User: The target is the flagellar protein FliT from Bacillaceae, and the binder is a 93-residue minibinder.
Target sequence: MSLVKQLYEVANQFYQYLLIQPQKEQRNAYIEQINQFLDRREELISKLPKVLDDEEKILGGKIIQLNHSIDELLKKRYDEIEADLKQIRQQKMVQKKYAQTVVSVSFDGMFFDKRK
Starting binder sequence: MSEEEIMAAIDKLASASDDGIRYLKNKYKRESGFWARVIRLLAEIIKALSGGGDEEELDELKEELEEEIEEHEEDNEEDEEEIEEMAEELAKR

The predicted pose of the binder on its target:
């Protein structure tokens, strides 16, 4: 299979994969698979010949259109994941602040113990 | 430039210009590197949140991520201008 055809196949598989929105429990596996697709895409683009024949140019145009759509989906998936992580971090910050307050109360309890 | 305008310029370049195809090939090679870095930074943030990383570590990762995104947005603006210029030159012949 030619490199251009291999790249088209990878781009199509990547696009189809990104159409599936992951469950939160599957986030790590989803990210790992995206990285594999990205590495493969970069590798194949780097190996493409400098000049393409007419048939390869037609397929190349389809690949470029797929890659534009892929990158738009990547932005969307990035925004969704980043928003989830931001919310998780905010919850952890509230928990840490509560734990720090409990430690402060314990130290103030020591001060409070100073002669209560 | 709207999404429809960008796609139309991409179609024109990909259909009719060896220089346009070459430019867009190099663009999506760069995009692959960018997204790989961003996704790895997200994975590091996930690990830090799960493993009890402190707020300073999370701030550093987020700052690095924001720098990548800002730099990419500047690159995208330059790419859109270049794509439009190449499509306009193609129309002139």
Structures and outcomes alike are computed, with binding judged in silico by a model's own scoring of the interface, and nothing here is measured. The first variant puts arginine in place of Lys25 and leucine in place of Ile39, both on the binder's helix 2, and alanine in place of Gly53 in the loop after it. How does it do?

Model: It ranks better than the starting design and becomes the current lead. Lys25 packs against the target's Ile45; Arg25 keeps that contact, adds Leu48, and its side chain hydrogen-bonds to the backbone of Pro49. Leu39 keeps only Ile34, where Ile39 also touched Ile31 and Asn35. Residue 53 has no steady target contact either way. Arginine's extra hydrogen-bonding capacity may help at position 25, but the three changes arrive together, so none can claim the gain.

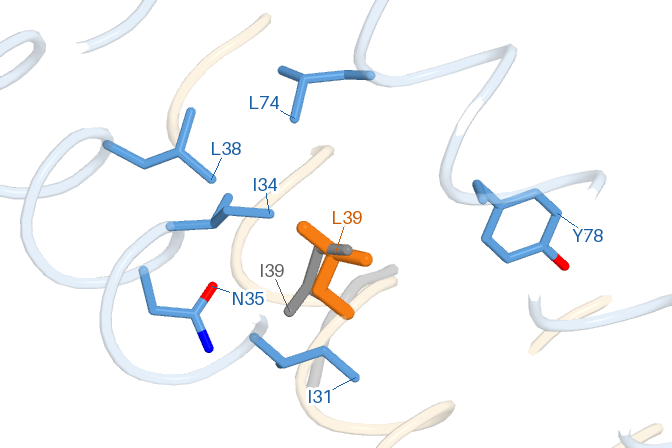
Leucine (orange) in place of the binder's Ile39 (gray), with target residues including Ile31, Ile34 and Asn35 in blue. In every panel, a dashed line is a polar contact in that particular model; the description keeps to bonds found in a majority of the models.

User: Next, serine in place of Asp11 on helix 1, glycine in place of Ala36 on helix 2, and alanine in place of Leu58 on helix 3. What changes?

Model: Very little: predicted affinity is about the same, and the current lead stays. Ser11 still hydrogen-bonds to the target's Gln65, as Asp11 did. Gly36 grazes Asn35 and Leu38 just as lightly as alanine. Leu58 packs against Arg89, while Ala58 hardly reaches it. The likely reading is that these spots tolerate smaller side chains, though small effects could also be cancelling out.

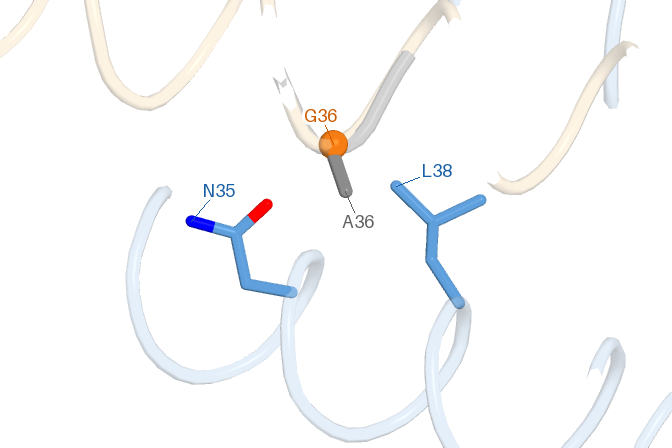
Glycine in place of the binder's Ala36, with target residues Asn35 and Leu38.

User: What about glycine in place of Met7 and glutamate in place of Asp11, both on helix 1, with arginine in place of Glu66 on helix 3?

Model: This variant is predicted to bind better, and it takes over as the current lead. The contacts don't show why. Met7 packs against the target's Gln65 and His68, whereas Gly7 only brushes His68. Glu11 loses the hydrogen bond Asp11 made to Gln65, and Tyr28 on helix 2 loses one to His68. Residue 66 has no steady contact with the target before or after. On paper the interface shrinks, so the gain stays unexplained and can't be assigned to any one change.

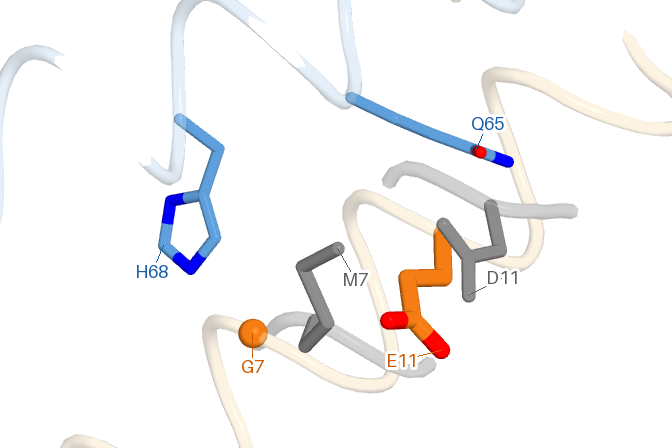
Glycine in place of Met7 and glutamate in place of Asp11 on the binder, with target residues Gln65 and His68.

User: Now methionine in place of Ala14 on helix 1, with glutamine in place of Tyr28 and serine in place of Glu31, both on helix 2?

Model: Predicted affinity decreases, so the current lead stands. Met14 keeps Ala14's packing on the target's Gly61 and Ile64 and adds Gly60. Tyr28 lies against Arg41, Ile64, Asn67, His68 and Asp71; Gln28 keeps only Arg41 from that set, adds Ile45, and hydrogen-bonds to Glu42, Asn67 and the backbone of Arg41. Ser31 removes a negative charge near Asp71 and hydrogen-bonds to Arg41 and Asp71. Polar contacts increase, yet the ranking falls, perhaps because they don't repay the lost aromatic surface.

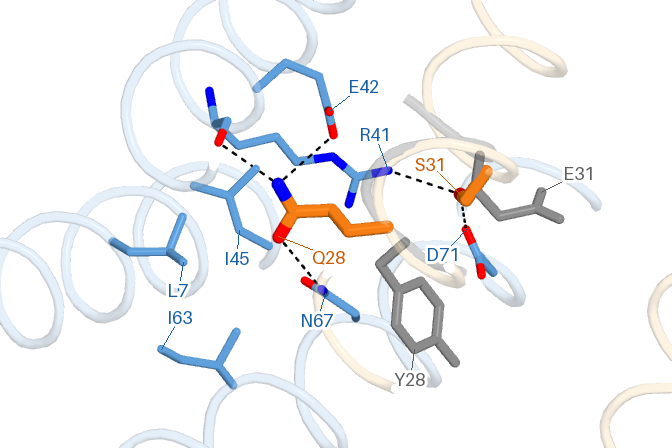
Glutamine in place of Tyr28 and serine in place of Glu31 on the binder, with target residues including Arg41, Glu42, Asn67 and Asp71.

User: And lysine in place of Ala43, valine in place of Ile46 and alanine in place of Gly51, all on helix 2?

Model: It ranks far worse and is set aside. Lys43 still packs on the target's Ile31 and gains a salt bridge with Glu32. Val46 keeps Leu85 but loses Arg27, which Ile46 also touches. Position 51 makes no steady contact in either design. Elsewhere, Ala14 comes away from Gly61 and Asp18 no longer packs on Lys57. Valine's smaller size fits the lost Arg27 contact, and the new salt bridge evidently doesn't make up for the variant's losses.

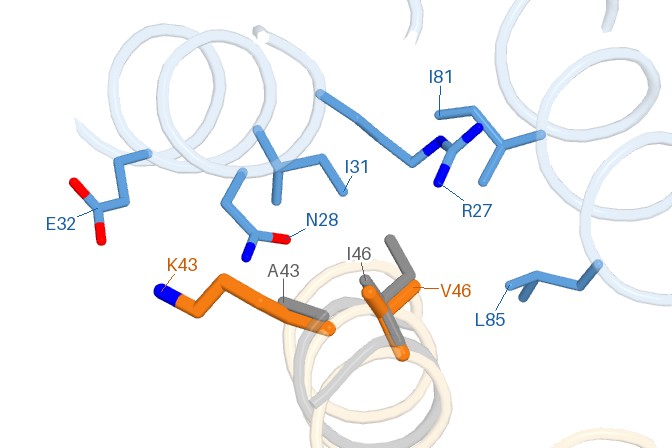
Valine in place of Ile46 and lysine in place of Ala43 on the binder, with target residues including Arg27, Ile31, Glu32 and Leu85.

User: Try valine in place of Ala14 on helix 1, with arginine in place of Ala43 and valine in place of Leu49 on helix 2.

Model: Predicted affinity is much lower, and the current lead is unchanged. Val14 holds on to the target's Ile64 but not Gly61. Arg43 packs on Ile31 and forms a salt bridge with Glu32, and Val49 still packs on Leu85, as leucine does. The whole binder also shifts on the target, and Ile10 trades His68 for Ile64. With so much moving at once, the drop can't be traced to one side chain.

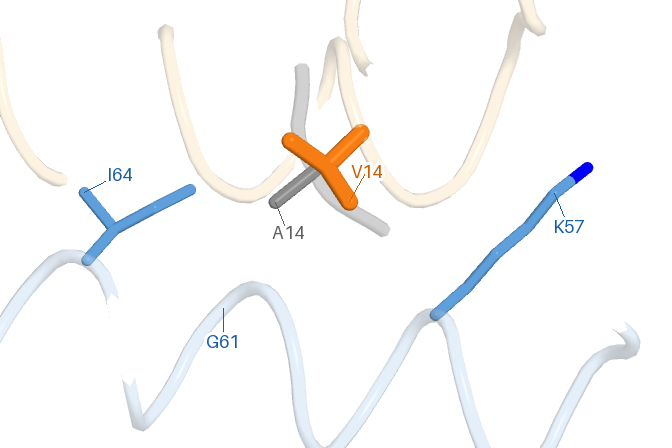
Valine in place of the binder's Ala14, the old binder laid onto the new pose, with target residues Lys57, Gly61 and Ile64.

User: How about phenylalanine in place of Ile10 on helix 1, with serine in place of Glu55 and leucine in place of Ile69, both on helix 3?

Model: This one is predicted to bind worse, and it isn't carried forward. Phe10 keeps the target's His68 and adds Ile64, and Leu69 packs on Tyr78 just as Ile69 does. The clear loss is at position 55, where Glu55 forms a salt bridge with Arg89 and Ser55 has no steady contact. Giving up a negative charge beside a positive one is a plausible cost, though it isn't tested alone.

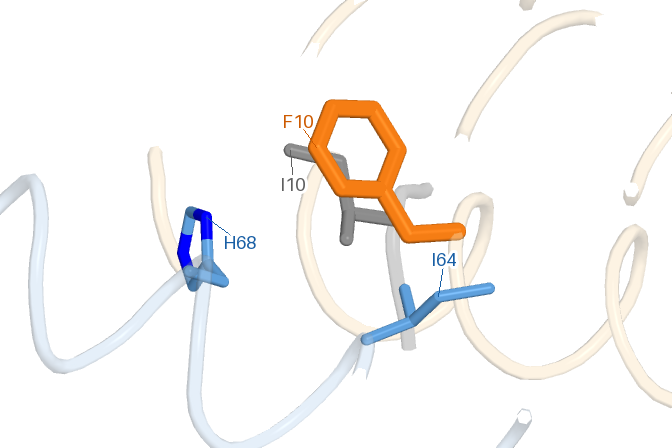
Phenylalanine in place of the binder's Ile10, with target residues Ile64 and His68.

User: Helix 2 again: tryptophan in place of Tyr28, tyrosine in place of Glu31 and methionine in place of Ala43. Does that work?

Model: It ranks far worse, leaving the current lead in place. Trp28 packs on the target's Ile64 and Asn67 but loses Tyr28's contacts with Arg41, His68 and Asp71. Tyr31 packs on Asp71, replacing a like-charge pairing, and Met43 touches Asn28 as well as Ile31. Those additions don't rescue the variant. Being aromatic seems not to be enough at position 28; tryptophan's different size and shape may suit the site less well.

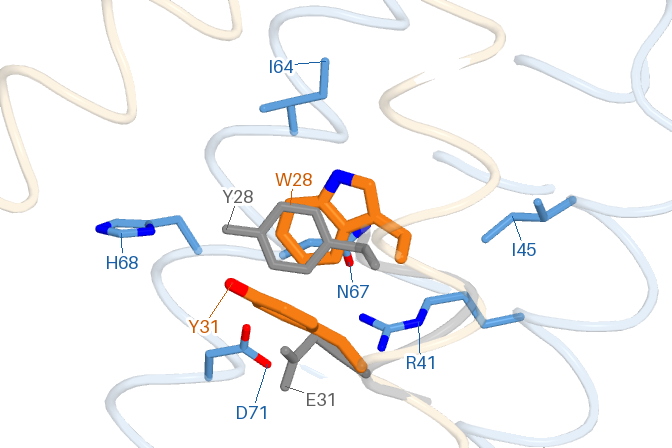
Tryptophan in place of Tyr28 and tyrosine in place of Glu31 on the binder, with target residues including Arg41, Ile64, Asn67, His68 and Asp71.

User: What if leucine takes the place of Ala14 on helix 1, with arginine in place of Ile21 and isoleucine in place of Val38 on helix 2?

Model: Predicted affinity decreases sharply, and the current lead holds. Leu14 makes the same contacts as Ala14, with the target's Gly61 and Ile64, and Ile38 stays on Tyr78 like valine. Position 21 changes character: Ile21 packs on Gly61, while Arg21 sits near Lys57, positive beside positive. That repulsion is a reasonable suspect, although the other two changes came with it.

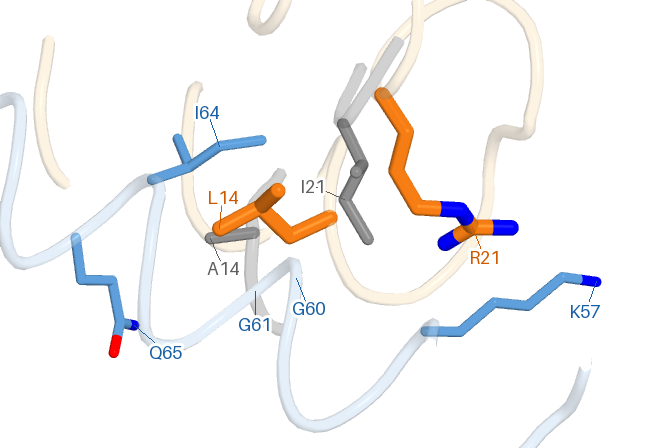
Leucine in place of Ala14 and arginine in place of Ile21 on the binder, with target residues including Lys57, Gly61 and Ile64.

User: Then valine in place of Ile10 on helix 1, with glutamine in place of Tyr28 and methionine in place of Trp35 on helix 2?

Model: It is predicted to bind far worse, so nothing carries over. The model can't place this variant with confidence, which leaves no new contacts to compare. In the current lead, Ile10 packs on the target's His68, Tyr28 covers the stretch from Arg41 to Asp71, and Trp35 packs on Leu38, Leu74, Lys75 and Tyr78. Glutamine at 28 came with a smaller drop in an earlier variant, so the extra damage probably involves the other changes or the combination.

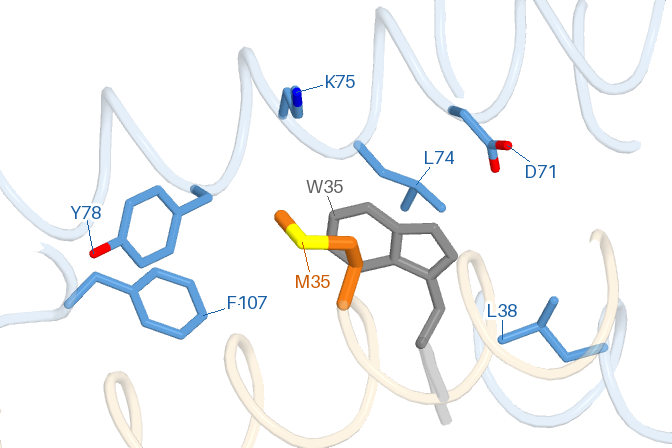
Methionine in place of the binder's Trp35, with target residues including Leu38, Leu74, Lys75 and Tyr78.

User: Consider phenylalanine in place of Asp18 and arginine in place of Ala43, both on helix 2, and phenylalanine in place of Leu58 on helix 3.

Model: The variant ranks far worse, and the current lead remains. Asp18 packs on the target's Lys57 and forms a salt bridge with it; Phe18 loses both and packs on Lys50 instead. Arg43 keeps Ile31 and gains a salt bridge with Glu32, while Phe58 still packs on Arg89. Losing the negative charge that pairs with Lys57 likely hurts, but its share of the drop is unknown.

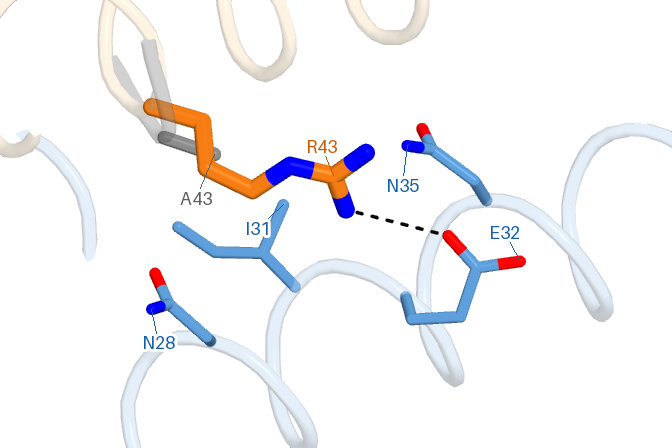
Arginine in place of the binder's Ala43, with target residues Asn28, Ile31, Glu32 and Asn35.

User: Glutamate in place of Tyr28 and serine in place of Trp35 on helix 2, plus isoleucine in place of Leu65 on helix 3?

Model: Predicted affinity is far lower, and the current lead stays put. Again the modelled placement is too uncertain to read contacts from. What is at stake is clear from the lead: Tyr28 and Trp35 supply broad aromatic packing, and Leu65 packs on the target's Tyr78. Replacing both aromatics with small or charged side chains probably strips away much of that surface.

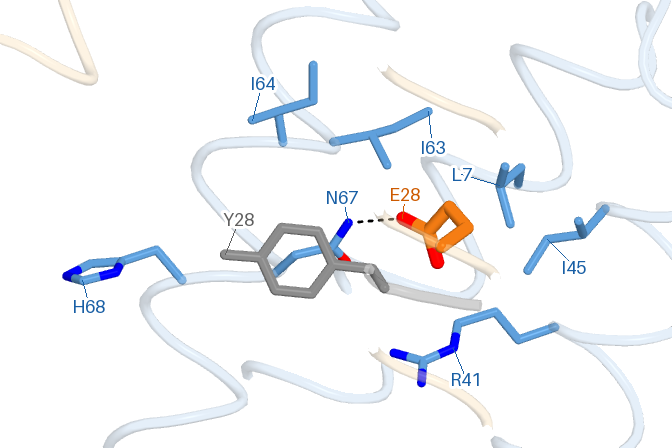
Glutamate in place of the binder's Tyr28, with target residues including Arg41, Ile64, Asn67 and His68.

User: Suppose Trp35 is kept, with leucine in place of Ile10 on helix 1 and, on helix 2, asparagine in place of Tyr28 and tyrosine in place of Val38.

Model: It still ranks far worse and is dropped. Here too, no trustworthy placement emerges, so the fate of each contact is unknown. In the current lead, Ile10 packs on the target's His68 and Val38 on Tyr78, while Tyr28 spans several residues. Asparagine is small and polar, so it probably can't replace tyrosine's packing, but the other two changes may contribute.

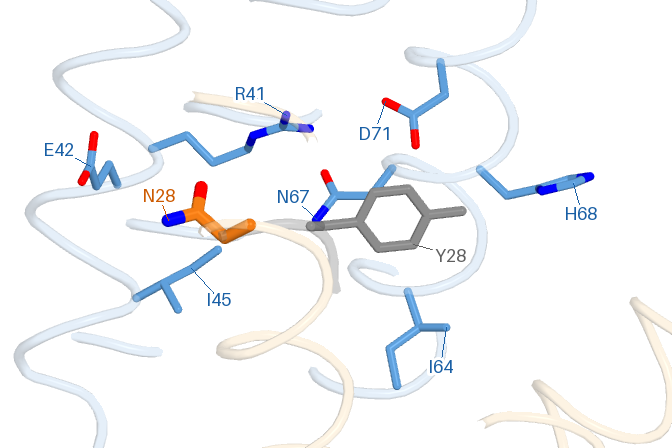
Asparagine in place of the binder's Tyr28, with target residues including Arg41, Ile64, Asn67, His68 and Asp71.

User: Next on helix 2: glutamine in place of Ala36, glycine in place of Ile46 and arginine in place of Leu49?

Model: This is predicted to bind far worse, and the current lead is kept. Gln36 packs on the target's Leu38 and hydrogen-bonds to Asp39. Gly46, though, only skims Leu85 and loses Arg27, and Arg49 gives up Leu85 to sit near Arg89, like charge beside like charge. The binder shifts as well. Less nonpolar packing and added repulsion both fit the result, without separating the changes.

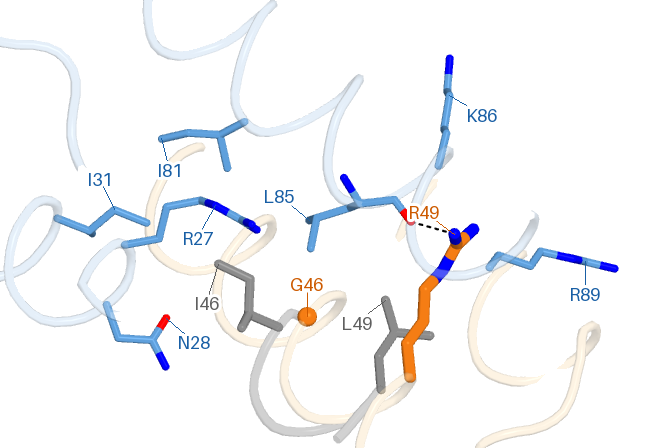
Arginine in place of Leu49 and glycine in place of Ile46 on the binder, with target residues including Arg27, Leu85 and Arg89.

User: And leucine in place of Glu3 on helix 1, lysine in place of Arg25 on helix 2, and isoleucine in place of Asp59 on helix 3?

Model: Predicted affinity is much lower, so the current lead survives. Leu3 packs on the target's His68, where Glu3 sat near the like-charged Glu72. Lys25 keeps Ile45 and Leu48, and its side chain hydrogen-bonds to the backbone of Leu48. Asp59 forms a salt bridge with Arg89, and Ile59 has no steady contact. That lost charge pairing is the plainest candidate, but the binder also shifts, which blurs the cause.

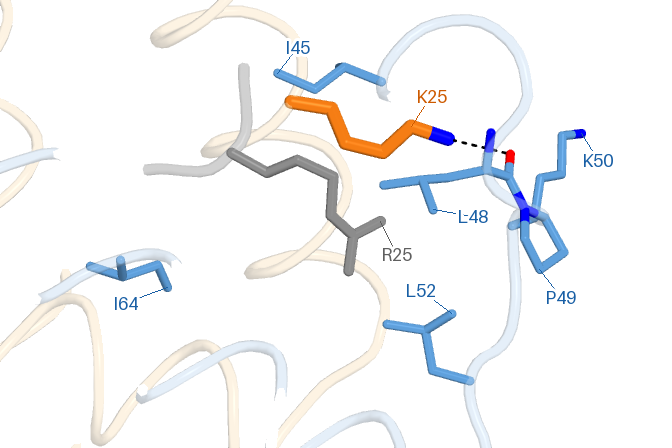
Lysine in place of the binder's Arg25, with target residues including Ile45, Leu48 and Pro49.

User: What of isoleucine in place of Glu11 on helix 1, with aspartate in place of Glu31 and glutamate in place of Leu49 on helix 2?

Model: It ranks far worse, and the current lead is untouched. Ile11 brushes the target's Ile64 instead of Gln65, and Asp31 stays close to Asp71, negative beside negative as before. Glu49 forms salt bridges with Arg89 and Lys92 but loses Leu85, which Leu42 also stops touching. The new charge pairs don't save the variant, perhaps because this patch relies on nonpolar packing.

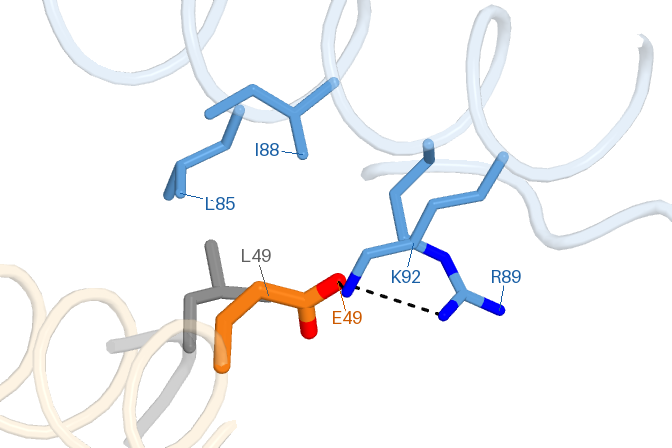
Glutamate in place of the binder's Leu49, with target residues Leu85, Ile88, Arg89 and Lys92.

User: Now phenylalanine in place of Leu24, valine in place of Ala36 and glutamate in place of Leu39, all on helix 2?

Model: Predicted affinity falls a long way, and the current lead is retained. The model finds no dependable placement, so only the old contacts can be described: Leu24 packs on the target's Ile64, Ala36 grazes Asn35 and Leu38, and Leu39 packs on Ile34. A charged glutamate beside nonpolar Ile34 is a likely problem, though not an isolated one.

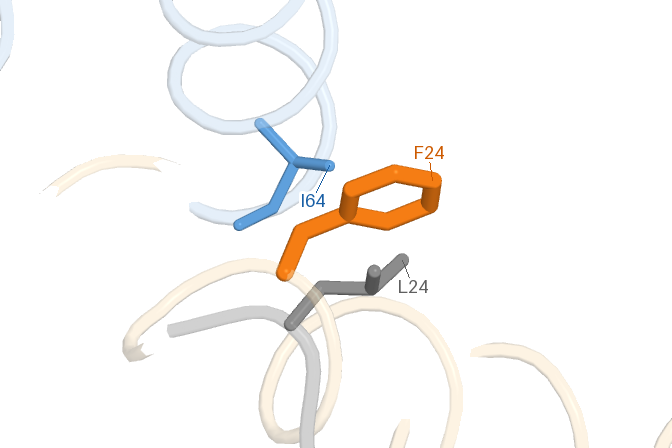
Phenylalanine in place of the binder's Leu24, laid onto the earlier design's pose, with target residue Ile64.

User: Which design comes out on top, and what does this target want from a binder?

Model: The best-ranked design is the variant with Gly7, Glu11 and Arg66, which also carries Arg25, Leu39 and Ala53 from the first variant. It ranks better than the start, and its modelled interface is confident.
Final binder sequence: MSEEEIGAAIEKLASASDDGIRYLRNKYKRESGFWARVLRLLAEIIKALSGGADEEELDELKEELREEIEEHEEDNEEDEEEIEEMAEELAKR

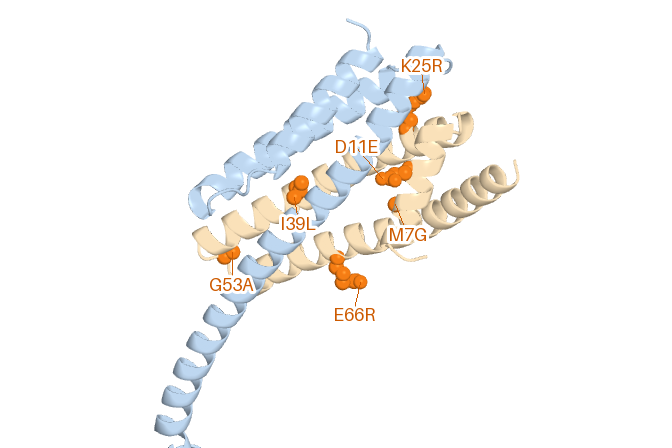
The whole final complex, target in pale blue and binder in pale orange, with the side chains that differ from the start as orange spheres.

The predictions favor a helix 2 that brings aromatic and nonpolar side chains to the target. Tyr28 and Trp35 carry the broadest packing, and every variant that replaces either one ranks worse. Leu39 faces Ile34, while Leu42, Ile46 and Leu49 gather around Leu85. Nonpolar side chains look best here: glutamate at 39 and either charge at 49 come with large drops, and so does trimming 46 or 49 to valine.

Around that core, acids suit the target's positive residues: Asp18 beside Lys57, and Glu55 and Asp59 beside Arg89. Each variant that removes one ranks worse. Arg25 suits the Ile45 to Pro49 stretch, and a positive charge at 21, close to Lys57, is best avoided. Alanine is the safer choice at 14 and 43, since every larger replacement tried there appears in a poorer variant, even when it adds contacts. Positions 7, 11 and 58 seem more forgiving of lost contacts.

All of this carries doubt, because the changes always came in threes and no position was tested alone. The broader lesson is that gaining a contact did not reliably raise predicted affinity, so a new salt bridge or hydrogen bond is weak evidence if the packing around it suffers.